The target was a UPF0033 domain-containing protein from Microbulbifer.

Target sequence: MTNSSGPATADIPAAGLRADVTVDARRLPCPQPLLLMRRALRQQAAGTVVEVLATDSGSWRDFHSFAQLSGTQLLRAEQRQDHYCYWLRASE

Starting binder: NLVFELVKAIDASKTPQEALKIGHDFLLAAPGDVEIRRNGRRAMAEKYPDDPELIENFEELAEALQ

Modelled complex:
């Protein structure tokens, strides 16, 4: 049975990722979403999955570059109709 | 010289938020560069001496890339 939910506000992707914590950074200019994400991750036990919502398109480069350069695990990045969603795993 | 460009761009910025964005862009362009971090912090403190949160945010972004 397909889920016929409607519009652009789709949340968690069908890939089965489950967020333990959600950070809403929509309508914040870069690099604020990244700062909020880092602060949330530091508060979490290793292995916790944090979901971040952002609208500034610069967040795409920011989150991918940050994960690559810092070693922070970016599990998935998704561009939706009206926002971006990023899932990151807290490390030790 | 990337340090010169960084300092010039921060000096030309109009708000602390703009300076933070500029600093972050340079940190990403030269990850781990001590001179970018040191000079960015110094330029921000000189341009926006009444905004200690700017320095705290910049240092946090830089720490994450160490």
């Amino acid at each position: 049975m397909t889920n016929s939910s409607g519009p652009a506000t789709a949340d968690i992707p069908a890939a089965g990722l489950r967020a333990d914590v959600t950070v809403d950074a929509r309508r914040l200019p870069c690099p604020q979403p990244l700062l909020l994400m880092r602060r949330a991750l530091r508060q979490q036990a290793a292995g916790t999955v944090v979901e971040v919502l952002a609208t500034d398109s610069g967040s795409w480069r920011d989150f991918h570059s940050f994960a690559q350069l810092s070693g922070t695990q970016l599990l998935r990045a998704e561009q939706r109709q009206d926002h971006y969603c990023y899932w990151l795993r807290a490390s030790e | 010289n990337l340090v010169f460009e960084l300092v010039k761009a921060i000096d030309a910025s109009k708000t602390p938020q703009e300076a933070l964005k500029i600093g972050h862009d340079f940190l990403l362009a030269a990850p781990g560069d001590v001179e970018i971090r040191r000079n960015g912090r110094r330029a921000m403190a000189e341009k926006y001496p009444d905004d200690p949160e700017l320095i705290e945010n910049f240092e946090e972004l830089a720490e994450a890339l160490q």

All structures and binding outcomes here were computed, and none was measured.

Step 1 mutated H to L at position 24, in the binder's second helix, where the histidine lay against target P31 and D62. The modelled interaction got stronger, and this became the running best. L24 touched target L34 and D62, while binder K21 gained a salt bridge to D62. Leucine probably suited the hydrophobic L34 and may have left the aspartate freer to pair with lysine.

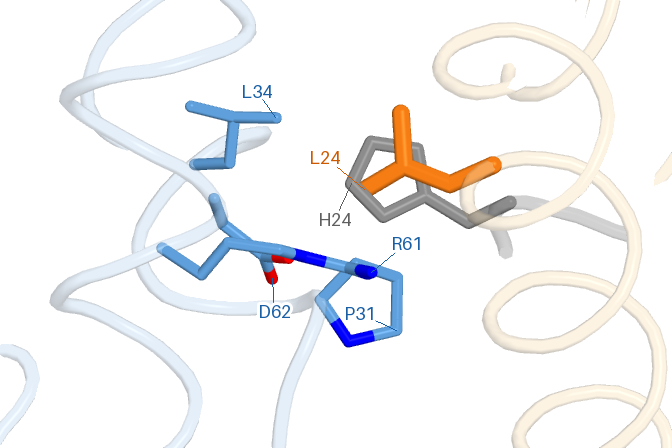
H to L at position 24, with the old side chain gray, the new one orange and target P31, L34, R61 and D62 blue. Each close-up shows one of several predicted models, with close polar atoms joined by dashes; a bond that most other predictions lack is treated as absent in the text.

Step 2 changed A to T at position 64, a fourth-helix site resting on target F66. Predicted affinity fell. Threonine still touched F66, but binder E60 lost its salt bridge to target R38. A larger, beta-branched residue may have fitted this helical site less well.

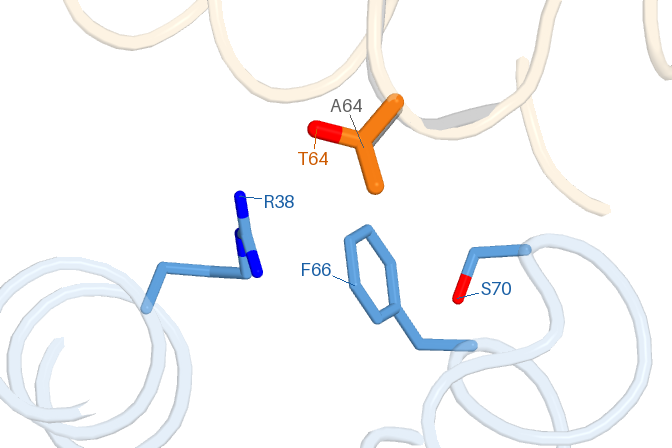
A to T at position 64, with target R38, F66 and S70.

Step 3 combined L to P at position 20, L to I at position 28 and L to F at position 65. On the target, the first leucine had touched P31, the second S65, F66 and L69, and the third F66, L69 and S70. The variant came out far behind in the prediction. Binder P20 kept its contact, but I28 reached only target S65, and F65 lost target S70. Proline may have disturbed the second helix, though its effect was not isolated.

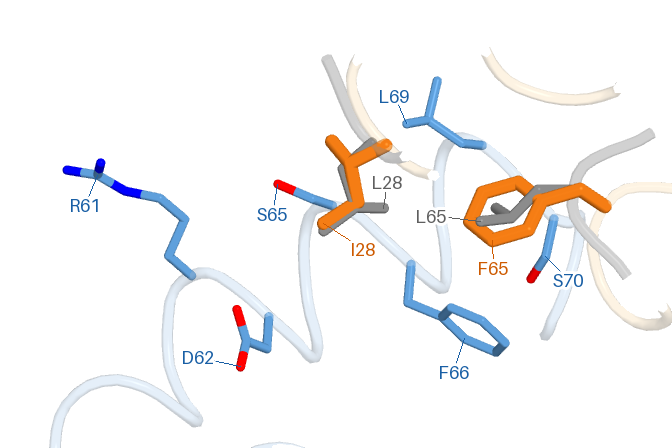
L to I at position 28 and L to F at position 65, with target S65, F66, L69 and S70.

Step 4 made three second-helix mutations: Q to R at position 17, L to P at position 20 and K to L at position 21. Q17 had grazed target C30, P31 and Q32, and L20 had touched target P31. K21 had met target C30 and paired with D62, near the like-charged R61. The set was predicted to be severely damaging, and the binder could not be placed reliably. A helix-breaking proline and the removal of a salt bridge were both plausible causes.

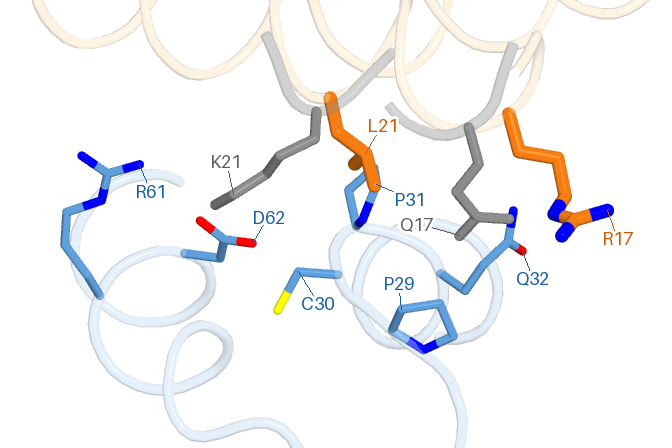
K to L at position 21 and Q to R at position 17, overlaid on the earlier pose, with target C30, P31, Q32 and D62.

Step 5 introduced L to F at position 24, L to W at position 61 and L to V at position 65. Binder L24 had contacted target L34 and D62, L61 target L35, and L65 target F66, L69 and S70. Predicted affinity fell sharply, and no dependable arrangement emerged. All three replacements were hydrophobic, suggesting that size and shape mattered too.

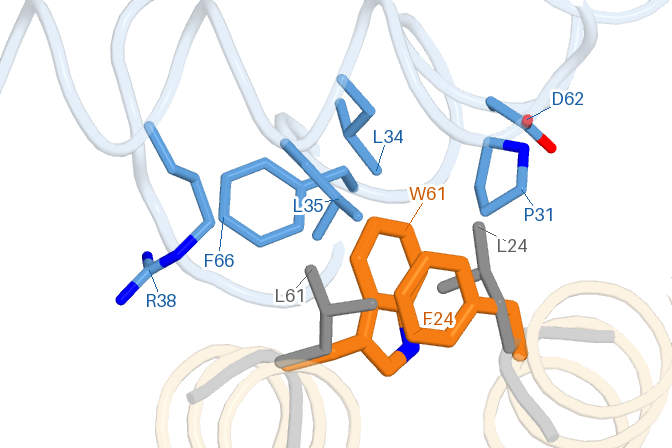
L to W at position 61 and L to F at position 24, with target L34, L35, D62 and F66.

Step 6 altered the fourth helix with E to S at position 53, E to V at position 60 and L to I at position 61. E53 had brushed target R39, E60 had formed salt bridges with target R38 and R42, and L61 had touched target L35. The modelled interaction got much weaker. S53 had no lasting partner, V60 lay against target R38 and R39, and I61 reached target L34, L35, R38 and F66. Binder E56 and E63 picked up salt bridges to target R39 and R42, respectively. These gains perhaps could not replace the charge pairing at position 60.

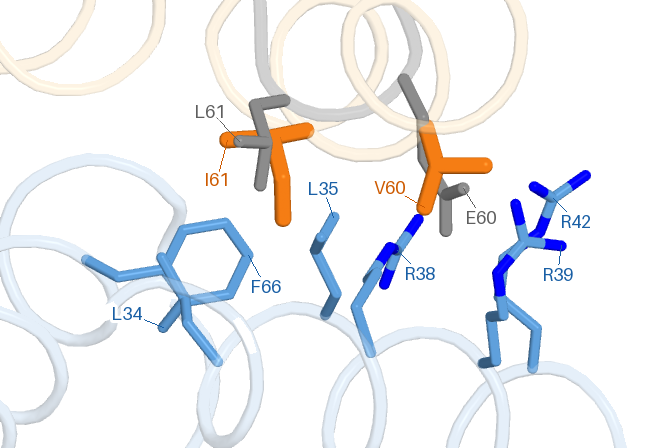
L to I at position 61 and E to V at position 60, with target L35, R38, R39 and R42.

Step 7 tried K to F at position 21, N to W at position 57 and E to W at position 60. The lysine had paired with target D62 and the glutamate with target R38 and R42, while the asparagine had touched target L35 and hydrogen-bonded to R39. This design trailed far behind in the prediction, with its placement unresolved. Bulky aromatics were probably poor substitutes for polar groups facing charged residues.

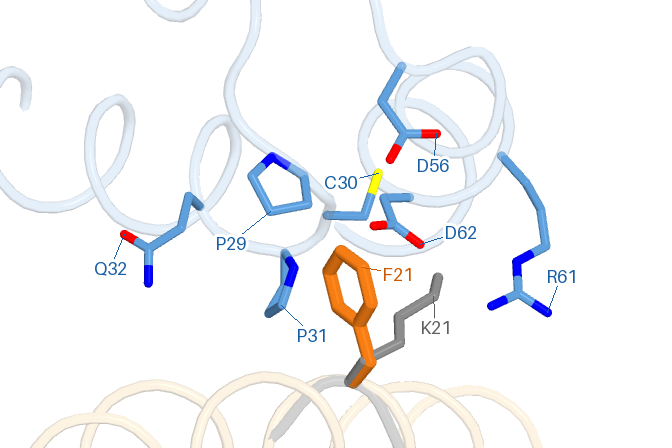
K to F at position 21, overlaid on the earlier pose, with target C30, P31, R61 and D62.

Step 8 brought together E to N at position 53, N to L at position 57 and L to E at position 65. E53 had skimmed target R39, N57 had met target L35 and R39, and L65 had rested on target F66, L69 and S70. Predicted affinity dropped steeply, leaving no trustworthy geometry to inspect. A charge facing the hydrophobic F66 and L69 was one likely cost.

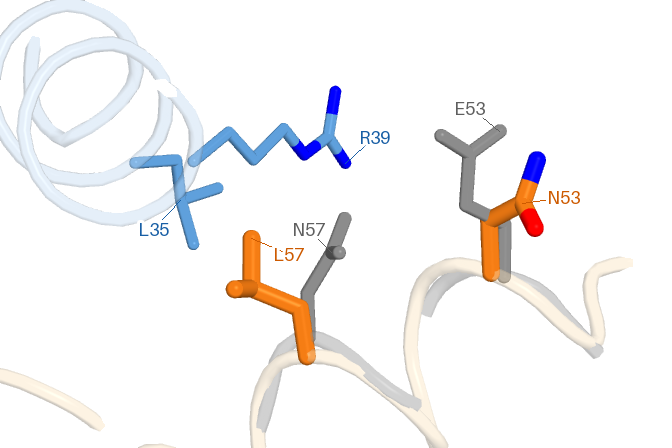
N to L at position 57 and E to N at position 53, overlaid on the earlier pose, with target L35 and R39.

Step 9 exchanged K to R at position 21, where lysine had touched target C30 and paired with D62. The mutation was predicted to be tolerated, but did not displace the running best. Arginine lost the C30 contact and kept the salt bridge, which may have been the more important of the two.

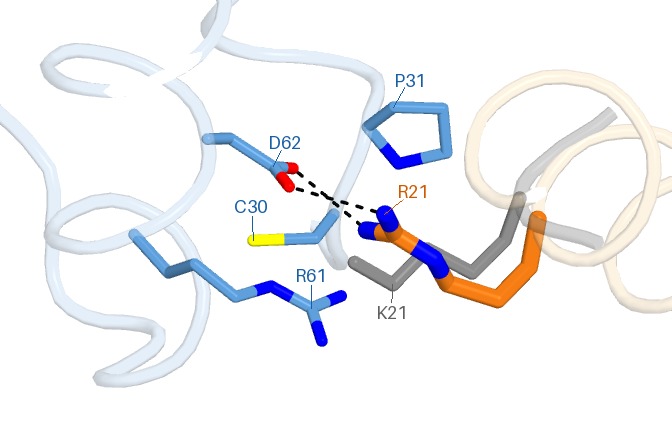
K to R at position 21, with target C30, P31, R61 and D62.

Step 10 grouped N to L at position 57, E to W at position 60 and A to T at position 64. The old residues had engaged target L35 and R39, R38 and R42, and F66, respectively. The modelled interaction became far weaker. L57 kept target L35, W60 leaned on target R38 and F66, and T64 kept target F66, but the hydrogen bond and salt bridges at these sites were gone. Threonine alone had already hurt, and losing the glutamate probably added to that.

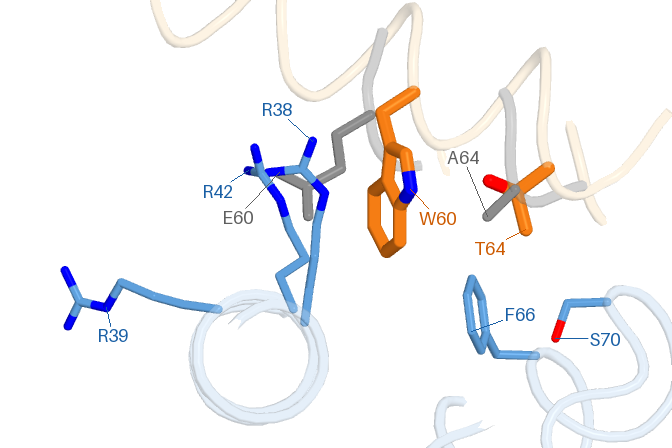
E to W at position 60 and A to T at position 64, with target R38, R42 and F66.

Step 11 tested K to L at position 21 alone, replacing the lysine that met target C30 and D62. The variant came out behind in the prediction. Leucine sat against target C30 and P31 but could not pair with D62. Together with the tolerated arginine, this suggested that the aspartate needed a polar partner here.

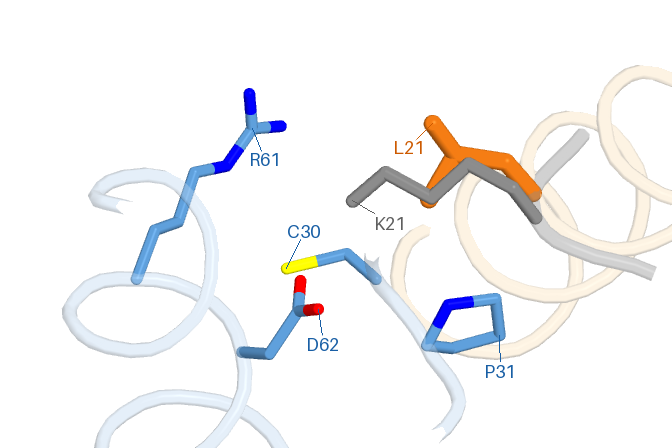
K to L at position 21, with target C30, P31, R61 and D62.

Step 12 switched E to R at position 60, the partner of target R38 and R42. Predicted affinity plunged, and the binder's position became uncertain. This single mutation gave the clearest evidence about the site, since it probably turned attraction to the arginines into repulsion.

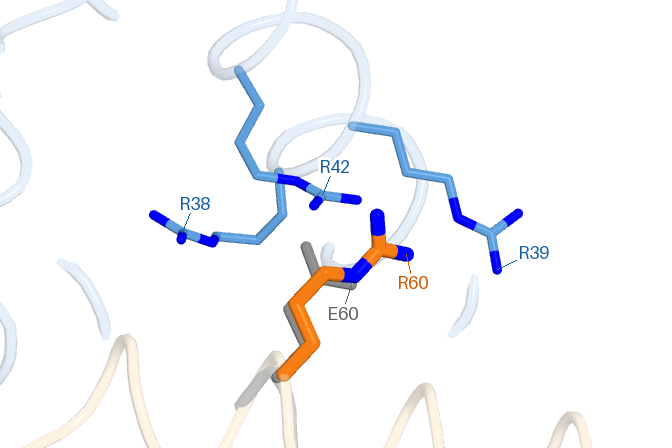
E to R at position 60, overlaid on the earlier pose, with target R38, R39 and R42.

Step 13 combined D to Y at position 25, P to K at position 31 and A to F at position 64. D25 had formed a salt bridge with target R61, the binder's loop residue P31 had touched target L69, and A64 target F66. The combination was predicted to be highly damaging. Y25 hydrogen-bonded to target D62, K31 stayed on target L69, and F64 met target R38 and F66. Binder K21 also lost its bridge to target D62, so weakened charge pairing was a plausible cause, as was crowding at position 64.

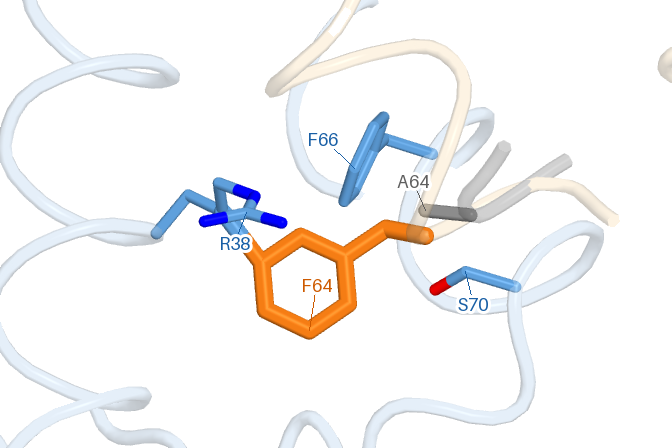
A to F at position 64, with target R38, F66 and S70.

Step 14 introduced K to H at position 21, L to M at position 28 and N to D at position 57. K21 had engaged target C30 and D62 close to R61, L28 target S65, F66 and L69, and N57 target L35 and R39. Predicted affinity rose, and all three mutations entered the running best. H21 touched target C30, P31 and D62 and hydrogen-bonded to D62. M28 kept the leucine's partners, while D57 kept target L35 but lost the hydrogen bond. Histidine may have satisfied D62 with less repulsion from R61, though no mutation could be credited separately.

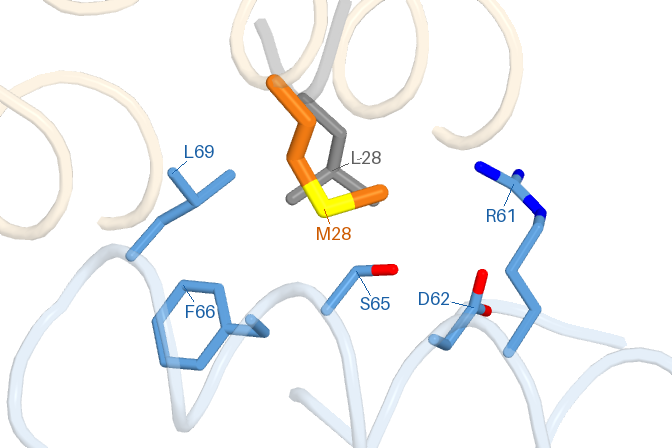
L to M at position 28, with target S65, F66 and L69.

Step 15 changed E to Q at position 53, which only grazed target R39. Predicted affinity held about level, and the mutation was not kept. Glutamine made the same marginal contact, suggesting that charge mattered little at this edge.

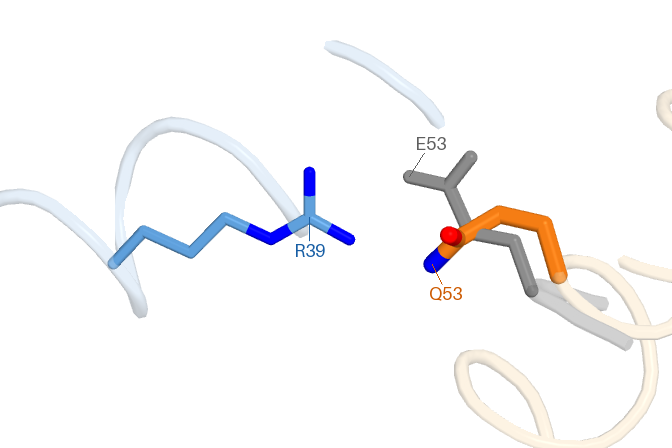
E to Q at position 53, with target R39.

Step 16 mutated L to M at position 6, a first-helix site without a consistent target partner. The modelled interaction was essentially unchanged, and the running best stood. Methionine also stayed off the interface, which probably explained the result.

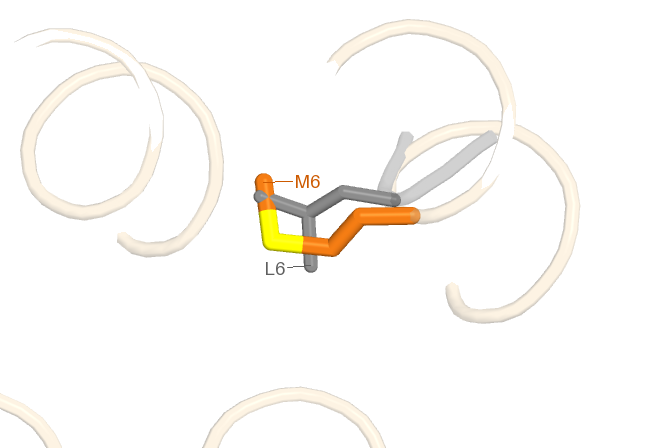
L to M at position 6, with no target residue near enough to draw.

Step 17 tried D to I at position 57, L to Y at position 61 and L to Y at position 65. D57 had touched target L35, L61 target L35 and F66, and L65 target F66, L69 and S70. The variant fell far behind in the prediction and yielded no credible binding mode. The tyrosines may have been too large or too polar for the sites that leucine had filled.

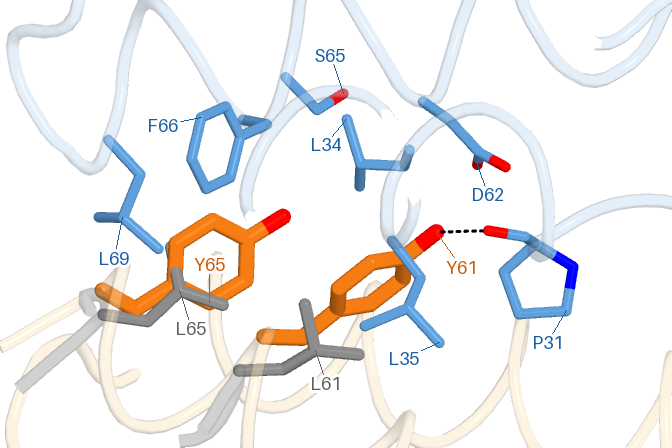
L to Y at positions 61 and 65, with target L34, L35, F66 and L69.

The overall best was the design from step 14, which came out far ahead of the start in the prediction and had a confidently modelled interface. It carried K to H at position 21, H to L at position 24, L to M at position 28 and N to D at position 57.

Final binder: NLVFELVKAIDASKTPQEALHIGLDFLMAAPGDVEIRRNGRRAMAEKYPDDPELIEDFEELAEALQ

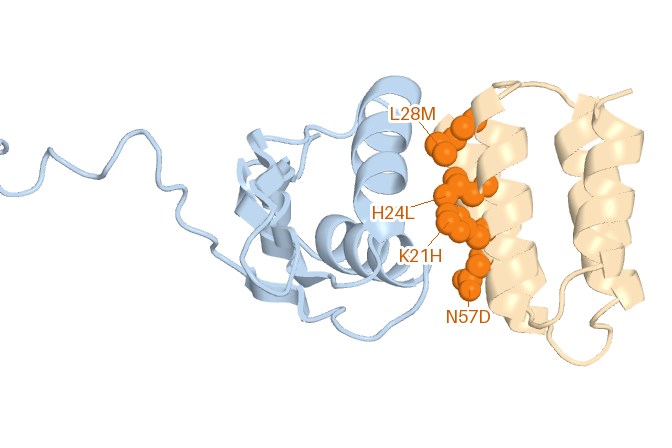
The final complex, with the target pale blue, the binder pale orange and the side chains that differ from the start as orange spheres.

For this target, the predictions favored a hydrophobic face on the binder's second and fourth helices, flanked by matched polar groups. Aliphatic side chains supplied that face: binder L20 on target P31, L24 on target L34, L61 on target L35 and F66, and M28 and L65 on target F66 and L69, with a small alanine at position 64. Around it, the predictions favored glutamate at position 60 for target R38 and R42, and a residue at position 21 able to bond with target D62, such as histidine, lysine or arginine. Aspartate at position 25 paired with target R61, though it was never tested alone.

The clearest things to avoid were a positive charge at position 60, leucine at position 21 and threonine at position 64. Proline in the second helix, a charge at position 65 and large aromatics at the interface were also disfavored in the predictions, but that evidence came only from combined mutations.